The target is a pentapeptide repeat-containing protein from Betaproteobacteria, possibly one domain of a longer chain. Proteins of this family typically fold into a right-handed β-helix. The binder is an 83-residue helical minibinder. Every structure and every effect on binding described here was computed by a structure prediction model, not measured.

Target sequence: MTREGETFATSEDVRKALAESDEIFRYCHFETAQLEGGDSDGVFLSCTFQDFKWYWGIFNLALFVGCKFVGCTFRGTAFSGCRFVECSFTECHFLADNLGGLCSASETNTYGCSATDCVGFNELFQQTGAT

Starting binder sequence: MLSDDEKRIIIEELKELAEEVLEEIRKEKDRKKIKEILSKLRKKRDEIVDKLREMGYEDFAEEIHRLLHEAMVEGYAILVRKR

In silico complex, binder last:
Amino acid sequence: MTREGETFATSEDVRKALAESDEIFRYCHFETAQLEGGDSDGVFLSCTFQDFKWYWGIFNLALFVGCKFVGCTFRGTAFSGCRFVECSFTECHFLADNLGGLCSASETNTYGCSATDCVGFNELFQQTGAT
Amino acid sequence: MLSDDEKRIIIEELKELAEEVLEEIRKEKDRKKIKEILSKLRKKRDEIVDKLREMGYEDFAEEIHRLLHEAMVEGYAILVRKR
């Protein structure tokens, strides 16, 4: 199922949207959410994540193409089998939880992505071949 | 009211549960069934964490959430490696 041009502007709306299995989001906006726990395997095409905060989240087999992440914070959040293609990250922070648990990435790739004023991006996503 | 010994026992039991779940995932070949196993673990985690917070054990609830989150992360990592 494809959802297009929608804005999810509350934590509950974002939580419900991200939890939908096998969902495709195109031109959607995920705004001003603070989430604790949960996992998502969505496909996100030309979506924007703004002021999105996720504590102990899991993106699993998620695909992001042409997405923009602005002012997002991930604490102790895992990215398993994800792909980021031509995405941009601006002022995003990838931080430890309050118990010292870091964000993690496994089997996750970034292709043609940019990061500006981010904390922890390069350490987490290990750039291909060039680092 | 939970004593320190009772908290230690809960942690040990949940660690054992996590290892049993991960072993089940390692043996399972059907990716959909693995996702179902992880969904059940997530629900159990949320129930335990919610109950502990309701009882006023915020710090312990966070510790339990972290413990089971780590197990789920490992479970998803196993799932991804079964390509």

The starting design placed its second and third helices against a target surface of strands and loops. On helix 2, Lys35, Arg42 and Arg53 formed salt bridges with target Asp41, Asp39 and Glu36. On helix 3, Glu62, His65, Arg66 and His69 lay around target Trp56. Further along, Val73 met Ile58 and Ala78, Tyr76 covered Asp39, Ile58 and Asn60, and Val80 sat among Leu61, Ser80, Gly81 and Glu107. Each variant below was compared with the running best, the strongest predicted design up to that point.

## Variant 1: Glu16 to Lys, Arg66 to His, Arg83 to Gln

With these three edits, the variant came out ahead in the prediction and became the running best. Binder residues 16 and 83 had no steady target contact before or after. Arg66 had paired with target Asp97, hydrogen-bonded to the Leu99 backbone and lain against Trp56 and Leu99. His66 kept both packing contacts and a hydrogen bond to Asp97. Binder Glu70 also came near Asp97, an unfavorable pairing of like charges. The contacts do not explain the gain, and the edits were not separated.

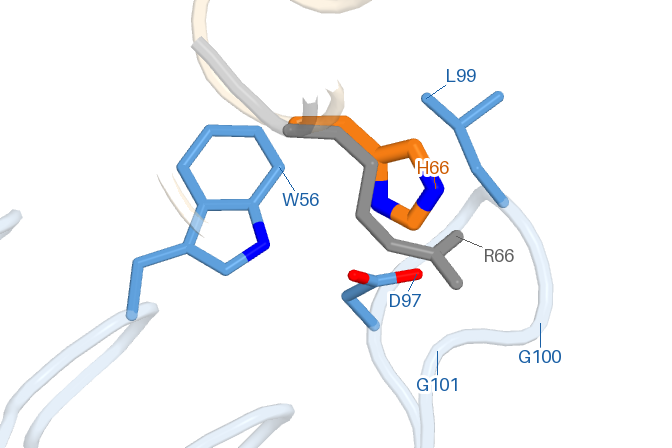
Arg66 to His near target Trp56, Asp97 and Leu99, with the old side chain in gray, the new one in orange and the target's residues in blue. The close-ups each come from a single predicted structure, whose polar contacts are dashed; some don't hold up in repeat predictions, and the text doesn't count them.

## Variant 2: His65 to Met

This single edit was predicted to bind more tightly, and it was carried forward. His65, on helix 3, had hydrogen-bonded to target Glu36 and packed against Glu36 and Trp56. Met65 gave up the hydrogen bond but stayed against Trp56, while neighboring His66 lost its own contact with that ring. A likely reason is that a flexible, nonpolar side chain suits the large aromatic surface of Trp56.

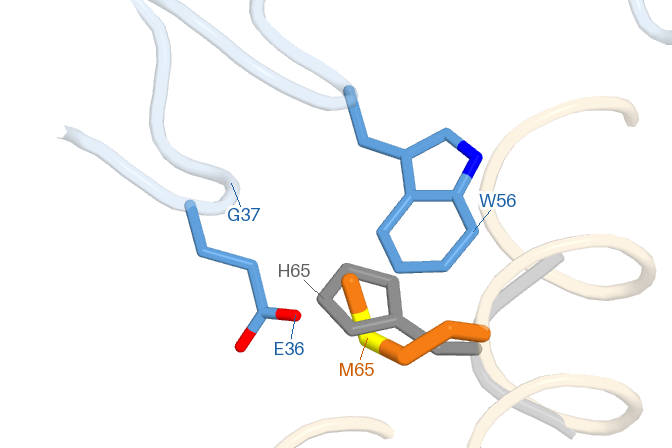
His65 to Met beside target Glu36 and Trp56.

## Variant 3: His69 to Leu

The edit was predicted to be severely damaging, so the running best kept His69. That histidine packed against target Trp56 and Ile58, and its side chain hydrogen-bonded to the Gly76 backbone. The model did not settle on a placement for the Leu69 variant, so no new contacts can be read. Leucine could still offer nonpolar surface but not the hydrogen bond, which may be what the site missed.

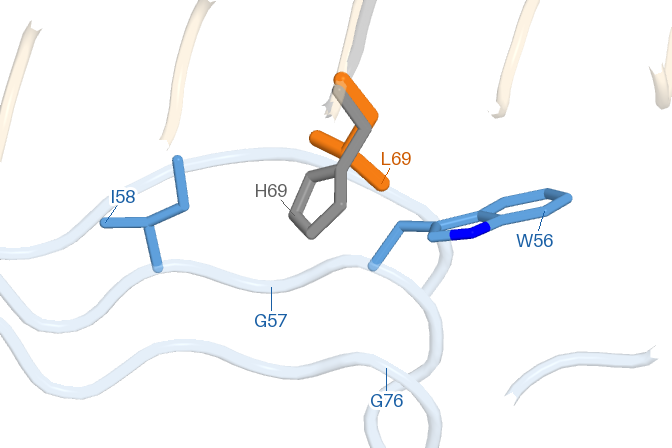
His69 to Leu, laid onto the earlier design's pose, near target Trp56, Ile58 and Gly76.

## Variant 4: Tyr76 to Phe

Removing this hydroxyl was predicted to be tolerated, with affinity about unchanged; the running best retained Tyr76. The tyrosine had hydrogen-bonded to target Asp39 while its ring covered Asp39, Ile58 and Asn60. Phe76 kept all the packing but lost the hydrogen bond, and binder Arg42 lost its salt bridge with Asp39. The preserved aromatic contact probably accounts for much of the tolerance.

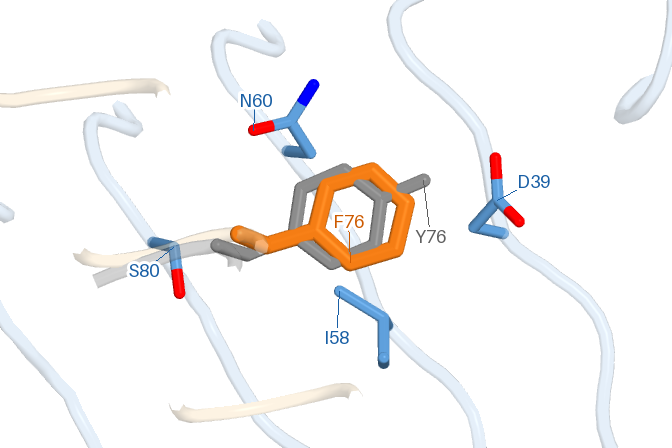
Tyr76 to Phe over target Asp39, Ile58 and Asn60.

## Variant 5: Arg42 to His, Leu79 to Met

Together, these edits were predicted to stabilize the complex, and both entered the running best. On helix 2, Arg42 exchanged its salt bridge with target Asp39 for His42 packing on Gly38. On helix 3, Leu79 had only grazed Leu61, whereas Met79 reached both Asn60 and Leu61. Binder Lys35 also gained a hydrogen bond to Asn60. Methionine's greater length may have helped, but the two edits cannot be credited separately.

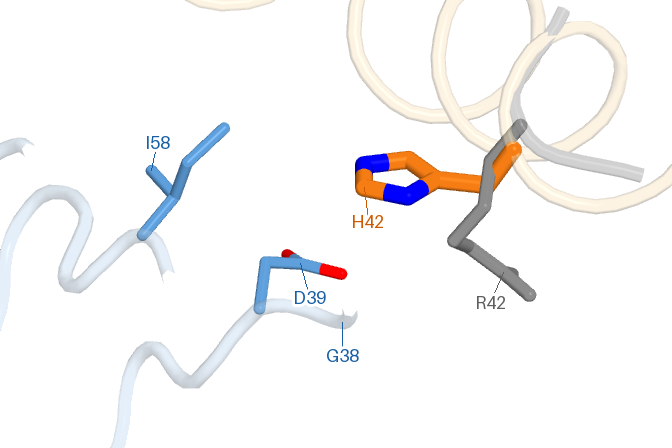
Arg42 to His near target Gly38 and Asp39.

## Variant 6: Lys27 to Arg, Arg31 to Thr, Glu62 to Asp, Tyr76 to Phe

Predicted affinity fell with this set, and the running best stood. Residue 27 touched nothing steadily in either form. The shorter Thr31 lost Arg31's contact with target Leu61. Asp62 kept Trp56 and the hydrogen bond to Asn98 but brought its negative charge near Glu36. Phe76 kept its packing without the hydrogen bond to Asp39. Elsewhere, His69 gained a hydrogen bond to the Trp56 backbone, while Lys35 and Met79 lost contacts with Asn60. Which edit did the harm is unresolved here.

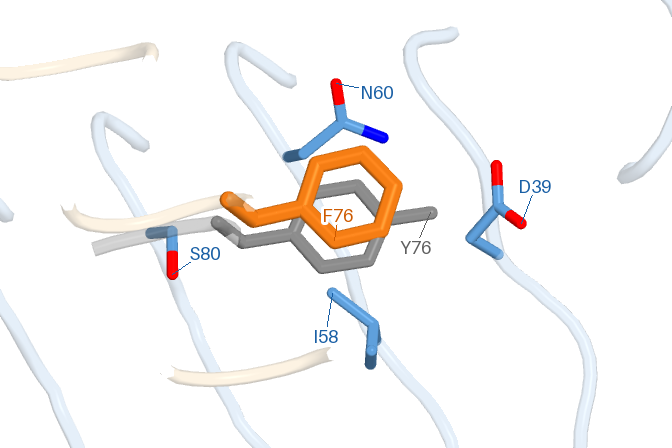
Tyr76 to Phe, one edit of this variant, near target Asp39, Ile58 and Asn60.

## Variant 7: Glu62 to Asp, Met72 to Leu, Tyr76 to Phe

This combination was predicted to bind more weakly and was not adopted. Residue 72 only brushed target Ile58, whether methionine or leucine. Asp62 again held Trp56 and Asn98 while sitting close to like-charged Glu36, and Phe76 again lacked the hydrogen bond to Asp39. Lys35 lost its hydrogen bond to Asn60, although His69 gained one to the Trp56 backbone. The lost polar contacts may have contributed, but no single edit can be blamed.

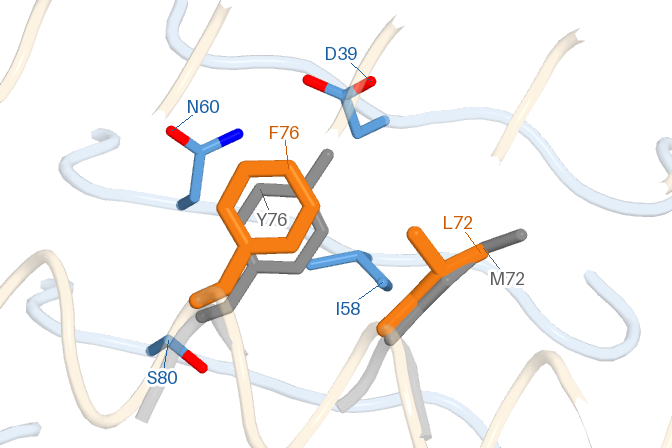
Tyr76 to Phe and Met72 to Leu near target Asp39, Ile58 and Asn60.

## Variant 8: Glu63 to Val, His66 to Phe, Val80 to Ile

The variant fell far behind in the prediction, leaving the running best unchanged. Residue 63 made only slight contact with target Leu99 throughout. Phe66 packed on Trp56 and Leu99 but lost His66's hydrogen bond to Asp97. Ile80 kept Leu61, Ser80 and Glu107 but lost Gly81. Nearby, Lys35 lost its hydrogen bond to Asn60, and Met79 lost Asn60 and Leu61. The bulkier Ile80 may have fitted less well, but the edits were not tested apart.

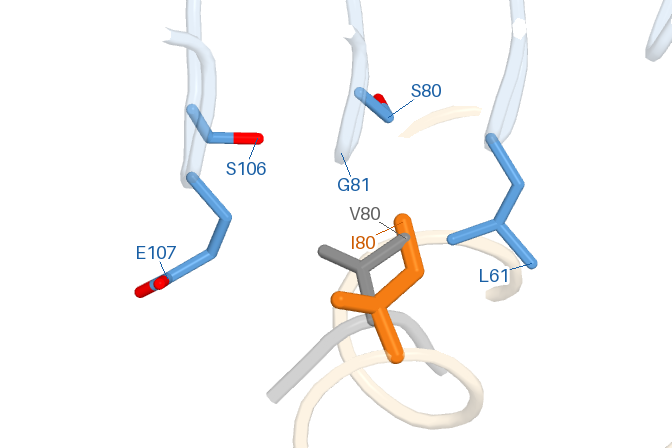
Val80 to Ile among target Leu61, Ser80, Gly81 and Glu107.

## Variant 9: His66 to Tyr, Val73 to Ile, Tyr76 to His

These edits were predicted to destabilize the complex strongly, and none was kept. Tyr66 packed on target Asp97 and Leu99 but made no hydrogen bond to Asp97. Ile73 stayed on Ala78, as Val73 had. His76 still covered Asp39, Ile58 and Asn60, without Tyr76's hydrogen bond to Asp39, and Met79 lost Leu61. Losing two polar contacts may have contributed, though the size of the drop is not clearly explained.

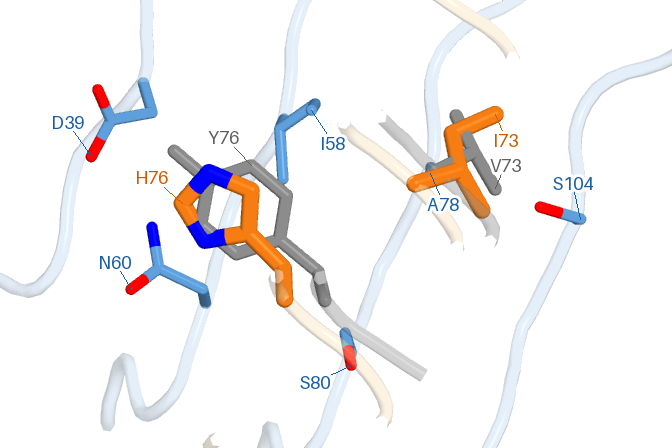
Tyr76 to His and Val73 to Ile near target Asp39, Ile58, Asn60 and Ala78.

## Variant 10: Glu62 to Lys, Ala77 to Leu

As a pair, these edits were predicted to be tolerated, with no clear change in affinity, and the running best stayed as it was. Lys62 still packed on target Trp56 but lost Glu62's hydrogen bond to Asn98. Ala77 had only grazed Ser80 and Ser106; Leu77 packed on Ser106. His66 also gained packing on Asp97. The new contacts may have offset the lost one, although the individual effects are unknown.

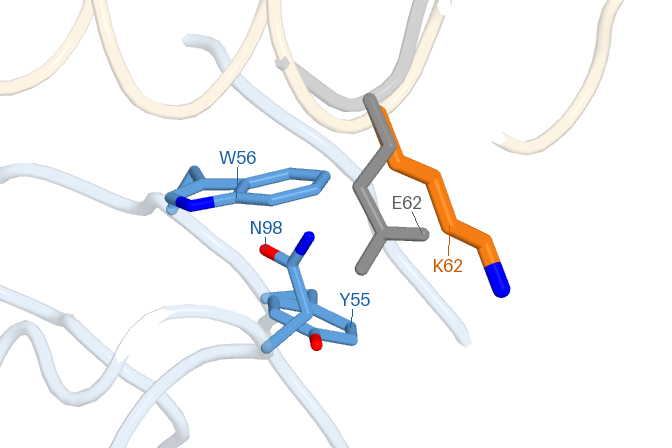
Glu62 to Lys beside target Trp56 and Asn98.

## Variant 11: His69 to Val, Met79 to Val

Predicted affinity fell sharply, and both original residues remained in the running best. His69 had joined packing on target Trp56 and Ile58 with a hydrogen bond to the Gly76 backbone; Met79 had packed on Asn60 and Leu61. No placement could be trusted for this variant. Valine is smaller than either residue it replaced and cannot form histidine's side-chain hydrogen bond, a plausible reason for the loss, but the edits' shares are unknown.

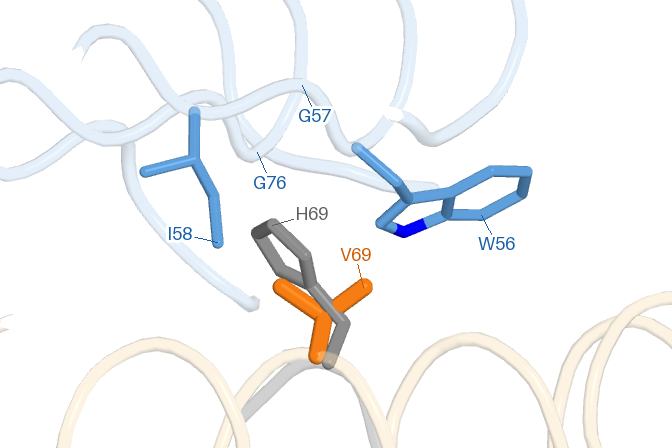
His69 to Val near target Trp56, Ile58 and Gly76.

## Variant 12: Arg53 to Tyr, Glu62 to Phe, Val80 to Met, Arg81 to Asn

This set was predicted to be highly damaging and was left behind. Tyr53 replaced Arg53's salt bridge to target Glu36 with a hydrogen bond. Phe62 kept Trp56 but lost Asn98. Met80 held only Leu61, losing Ser80, Gly81 and Glu107, while Asn81 barely reached Glu107. Arg31 and Met79 also lost their packing contacts, although His69 gained a hydrogen bond to the Trp56 backbone. The broad loss of contact fits the result without identifying a main culprit.

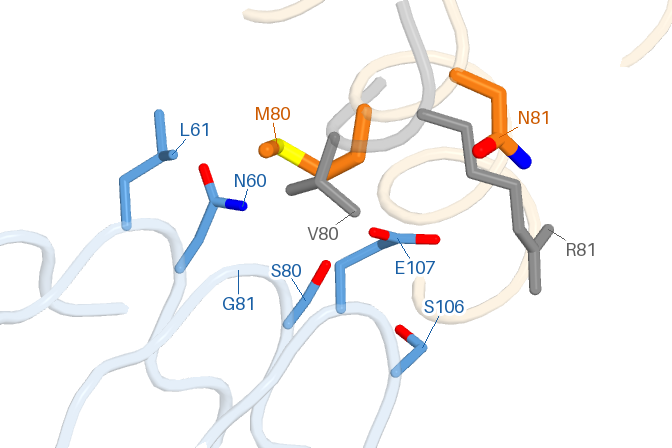
Val80 to Met and Arg81 to Asn near target Leu61, Ser80, Gly81 and Glu107.

## Variant 13: Glu62 to Asp

On its own, this edit left predicted affinity about level, and Glu62 remained in the running best. Asp62 kept the packing on target Trp56 and the hydrogen bond to Asn98, but sat near like-charged Glu36. Preserving both main contacts probably explains why the shorter acid was tolerated.

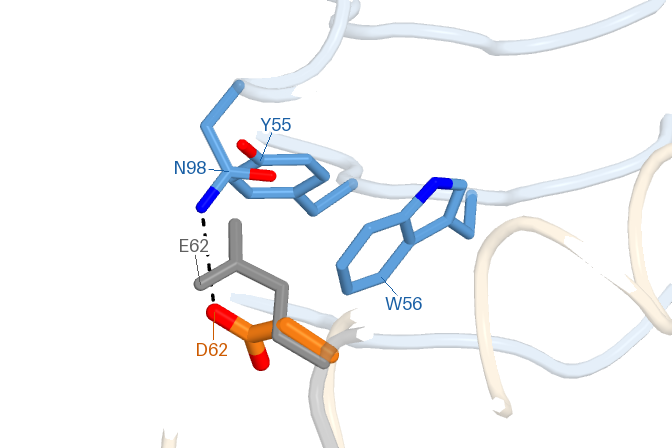
Glu62 to Asp beside target Trp56 and Asn98.

## Variant 14: His42 to Asn, Glu62 to Leu, Met65 to Val, His66 to Met

The four edits came out far behind in the prediction, and the running best was retained. They replaced His42 on target Gly38, Glu62 on Trp56 and Asn98, Met65 on Glu36 and Trp56, and His66 on Asp97 and Leu99. Without a dependable placement, the new contacts are unknown. Leu62 and Met66 could not supply the former side-chain hydrogen bonds, which may have contributed.

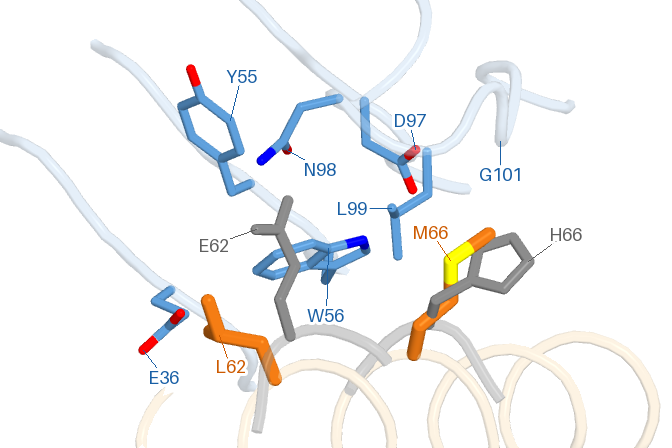
His66 to Met and Glu62 to Leu near target Trp56, Asp97, Asn98 and Leu99.

## Variant 15: Tyr76 to Phe

Tested alone on the running best that now carried His42 and Met79, this edit was predicted to bind more weakly. Tyr76 stayed. Phe76 kept its packing on target Asp39, Ile58 and Asn60 but lost the hydrogen bond to Asp39, and His42 lost Gly38. The same edit had been neutral in variant 4, so the hydroxyl's value seems to depend on its surroundings.

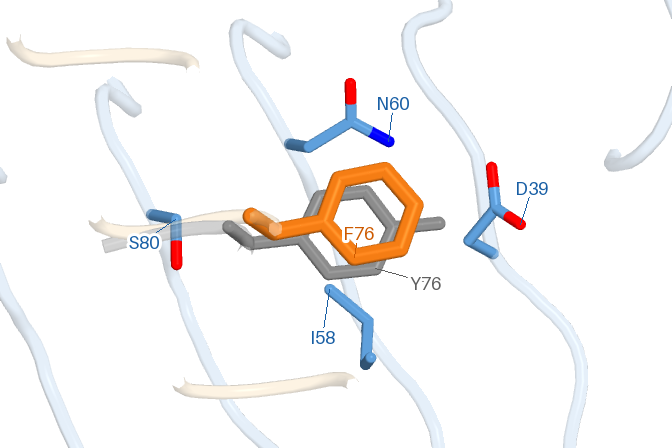
Tyr76 to Phe over target Asp39, Ile58 and Asn60.

## Variant 16: His42 to Gln, Tyr76 to Phe, Ala77 to Asn

In combination, these edits were predicted to be advantageous, and all three were carried forward. Gln42 only grazed target Gly38 and Asp39. Phe76 kept its packing, and its backbone hydrogen-bonded to Ser80. Asn77 added a hydrogen bond to Ser80, where Ala77 had made only slight contact, and Arg81 gained one to Ser106. These polar contacts may have compensated for the missing tyrosine hydroxyl, but the edits' separate effects are unknown.

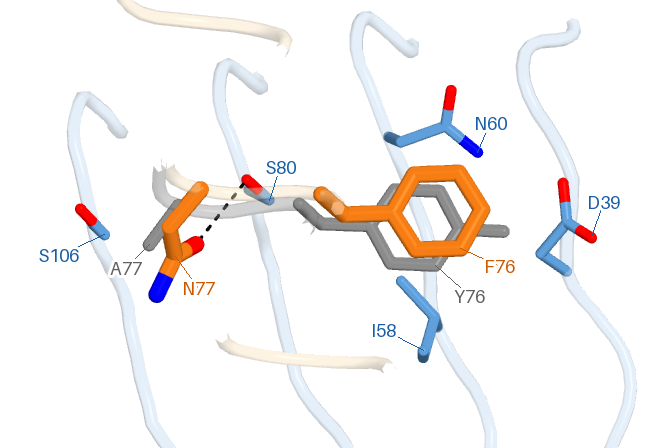
Tyr76 to Phe and Ala77 to Asn near target Asp39, Ile58, Asn60 and Ser80.

## Variant 17: Arg31 to Leu, Arg45 to Ile, Phe76 to Leu

This trio was predicted to weaken binding greatly, so the running best kept its residues. Arg31 had packed on target Leu61, Arg45 had lightly touched Gly37 and Gly38, and Phe76 had covered Asp39, Ile58 and Asn60. The new contacts could not be assigned reliably. Loss of the aromatic ring at position 76 is one possible cause, alongside the removal of two positive charges.

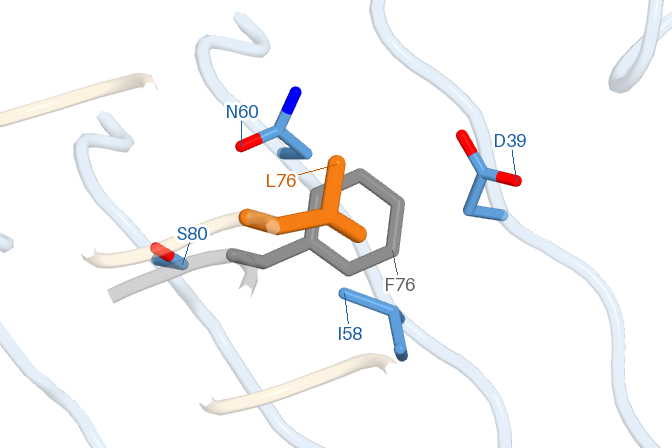
Phe76 to Leu near target Asp39, Ile58 and Asn60.

## Variant 18: Glu62 to Asp

Once more, the edit was predicted to make little difference, this time in the background with Gln42, Phe76 and Asn77. Glu62 was retained. Asp62 preserved packing on target Trp56 and the hydrogen bond to Asn98, consistent with either acidic side chain serving here.

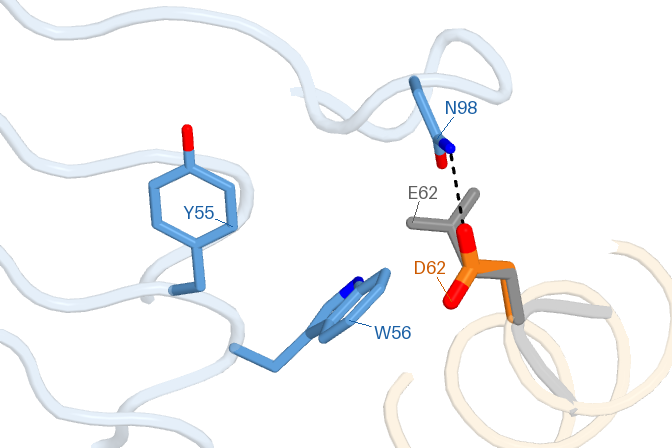
Glu62 to Asp beside target Trp56 and Asn98.

## Variant 19: Ile9 to Arg, Glu23 to Ser, Lys51 to Ala, Met72 to Leu

Predicted affinity rose with these edits, which all joined the running best. Residues 9, 23 and 51 had no steady target contact in either form, and residue 72 still only skimmed target Ile58. Elsewhere, Lys35 gained a salt bridge with Asp39, and Gln42 gained a hydrogen bond to it. The edited residues' own contacts do not explain the improvement, nor can it be assigned to one of them.

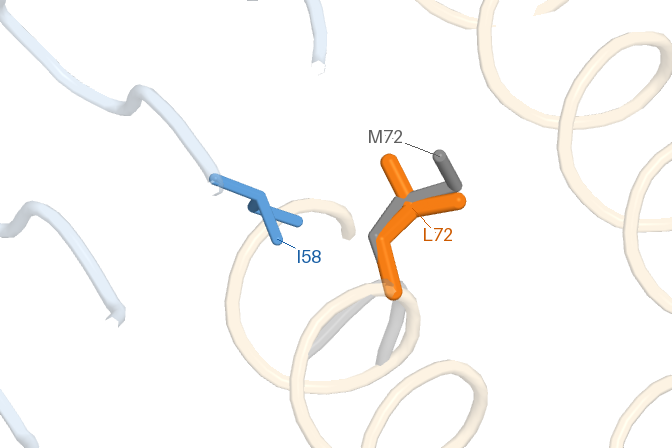
Met72 to Leu beside target Ile58.

## The final design

Variant 19 was the overall best, with predicted binding far stronger than that of the starting design.

Final binder sequence: MLSDDEKRRIIEELKKLAEEVLSEIRKEKDRKKIKEILSKLQKKRDEIVDALREMGYEDFAEEIMHLLHEALVEGFNIMVRKQ

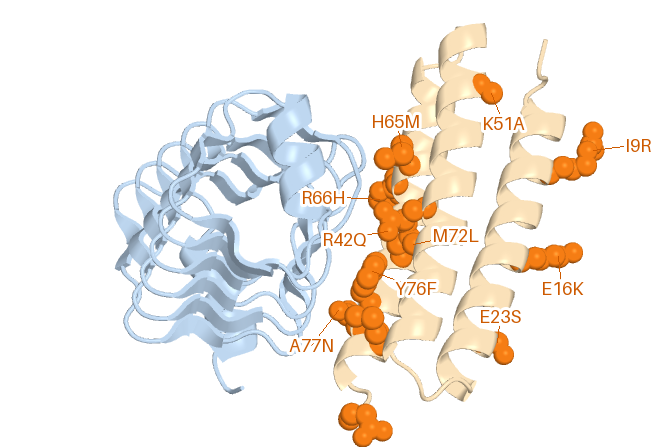
The whole final complex, with the target in pale blue, the binder in pale orange and the side chains that differ from the start shown as orange spheres.

## What this target wants from a binder

The predictions favor a helix 3 that combines nonpolar packing with well-placed polar groups. At position 69, histidine met target Trp56, Ile58 and the Gly76 backbone; leucine alone was strongly unfavorable, and valine failed in a pair. At 65, methionine against Trp56 was preferred to histidine. Position 76 favors an aromatic ring over Asp39, Ile58 and Asn60, while the value of tyrosine's hydroxyl varied with context. Histidine and leucine there appeared only in losing combinations.

Position 62 accepts either acid beside Trp56 and Asn98. At 66, histidine can meet Asp97 and Leu99; phenylalanine, tyrosine and methionine all accompanied large losses, but never alone. Compact Val80 and longer Met79 suit their neighboring surfaces in the final model, and Asn77 adds a polar contact to Ser80, though these preferences were not isolated.

On helix 2, Lys35 and Arg53 offer positive charge to the target's acidic Asp39, Asp41 and Glu36, while Gln42 can hydrogen-bond at Gly38 and Asp39. The predictions advise against giving up His69 or stripping several polar contacts at once, and against judging a substitution by retained packing alone.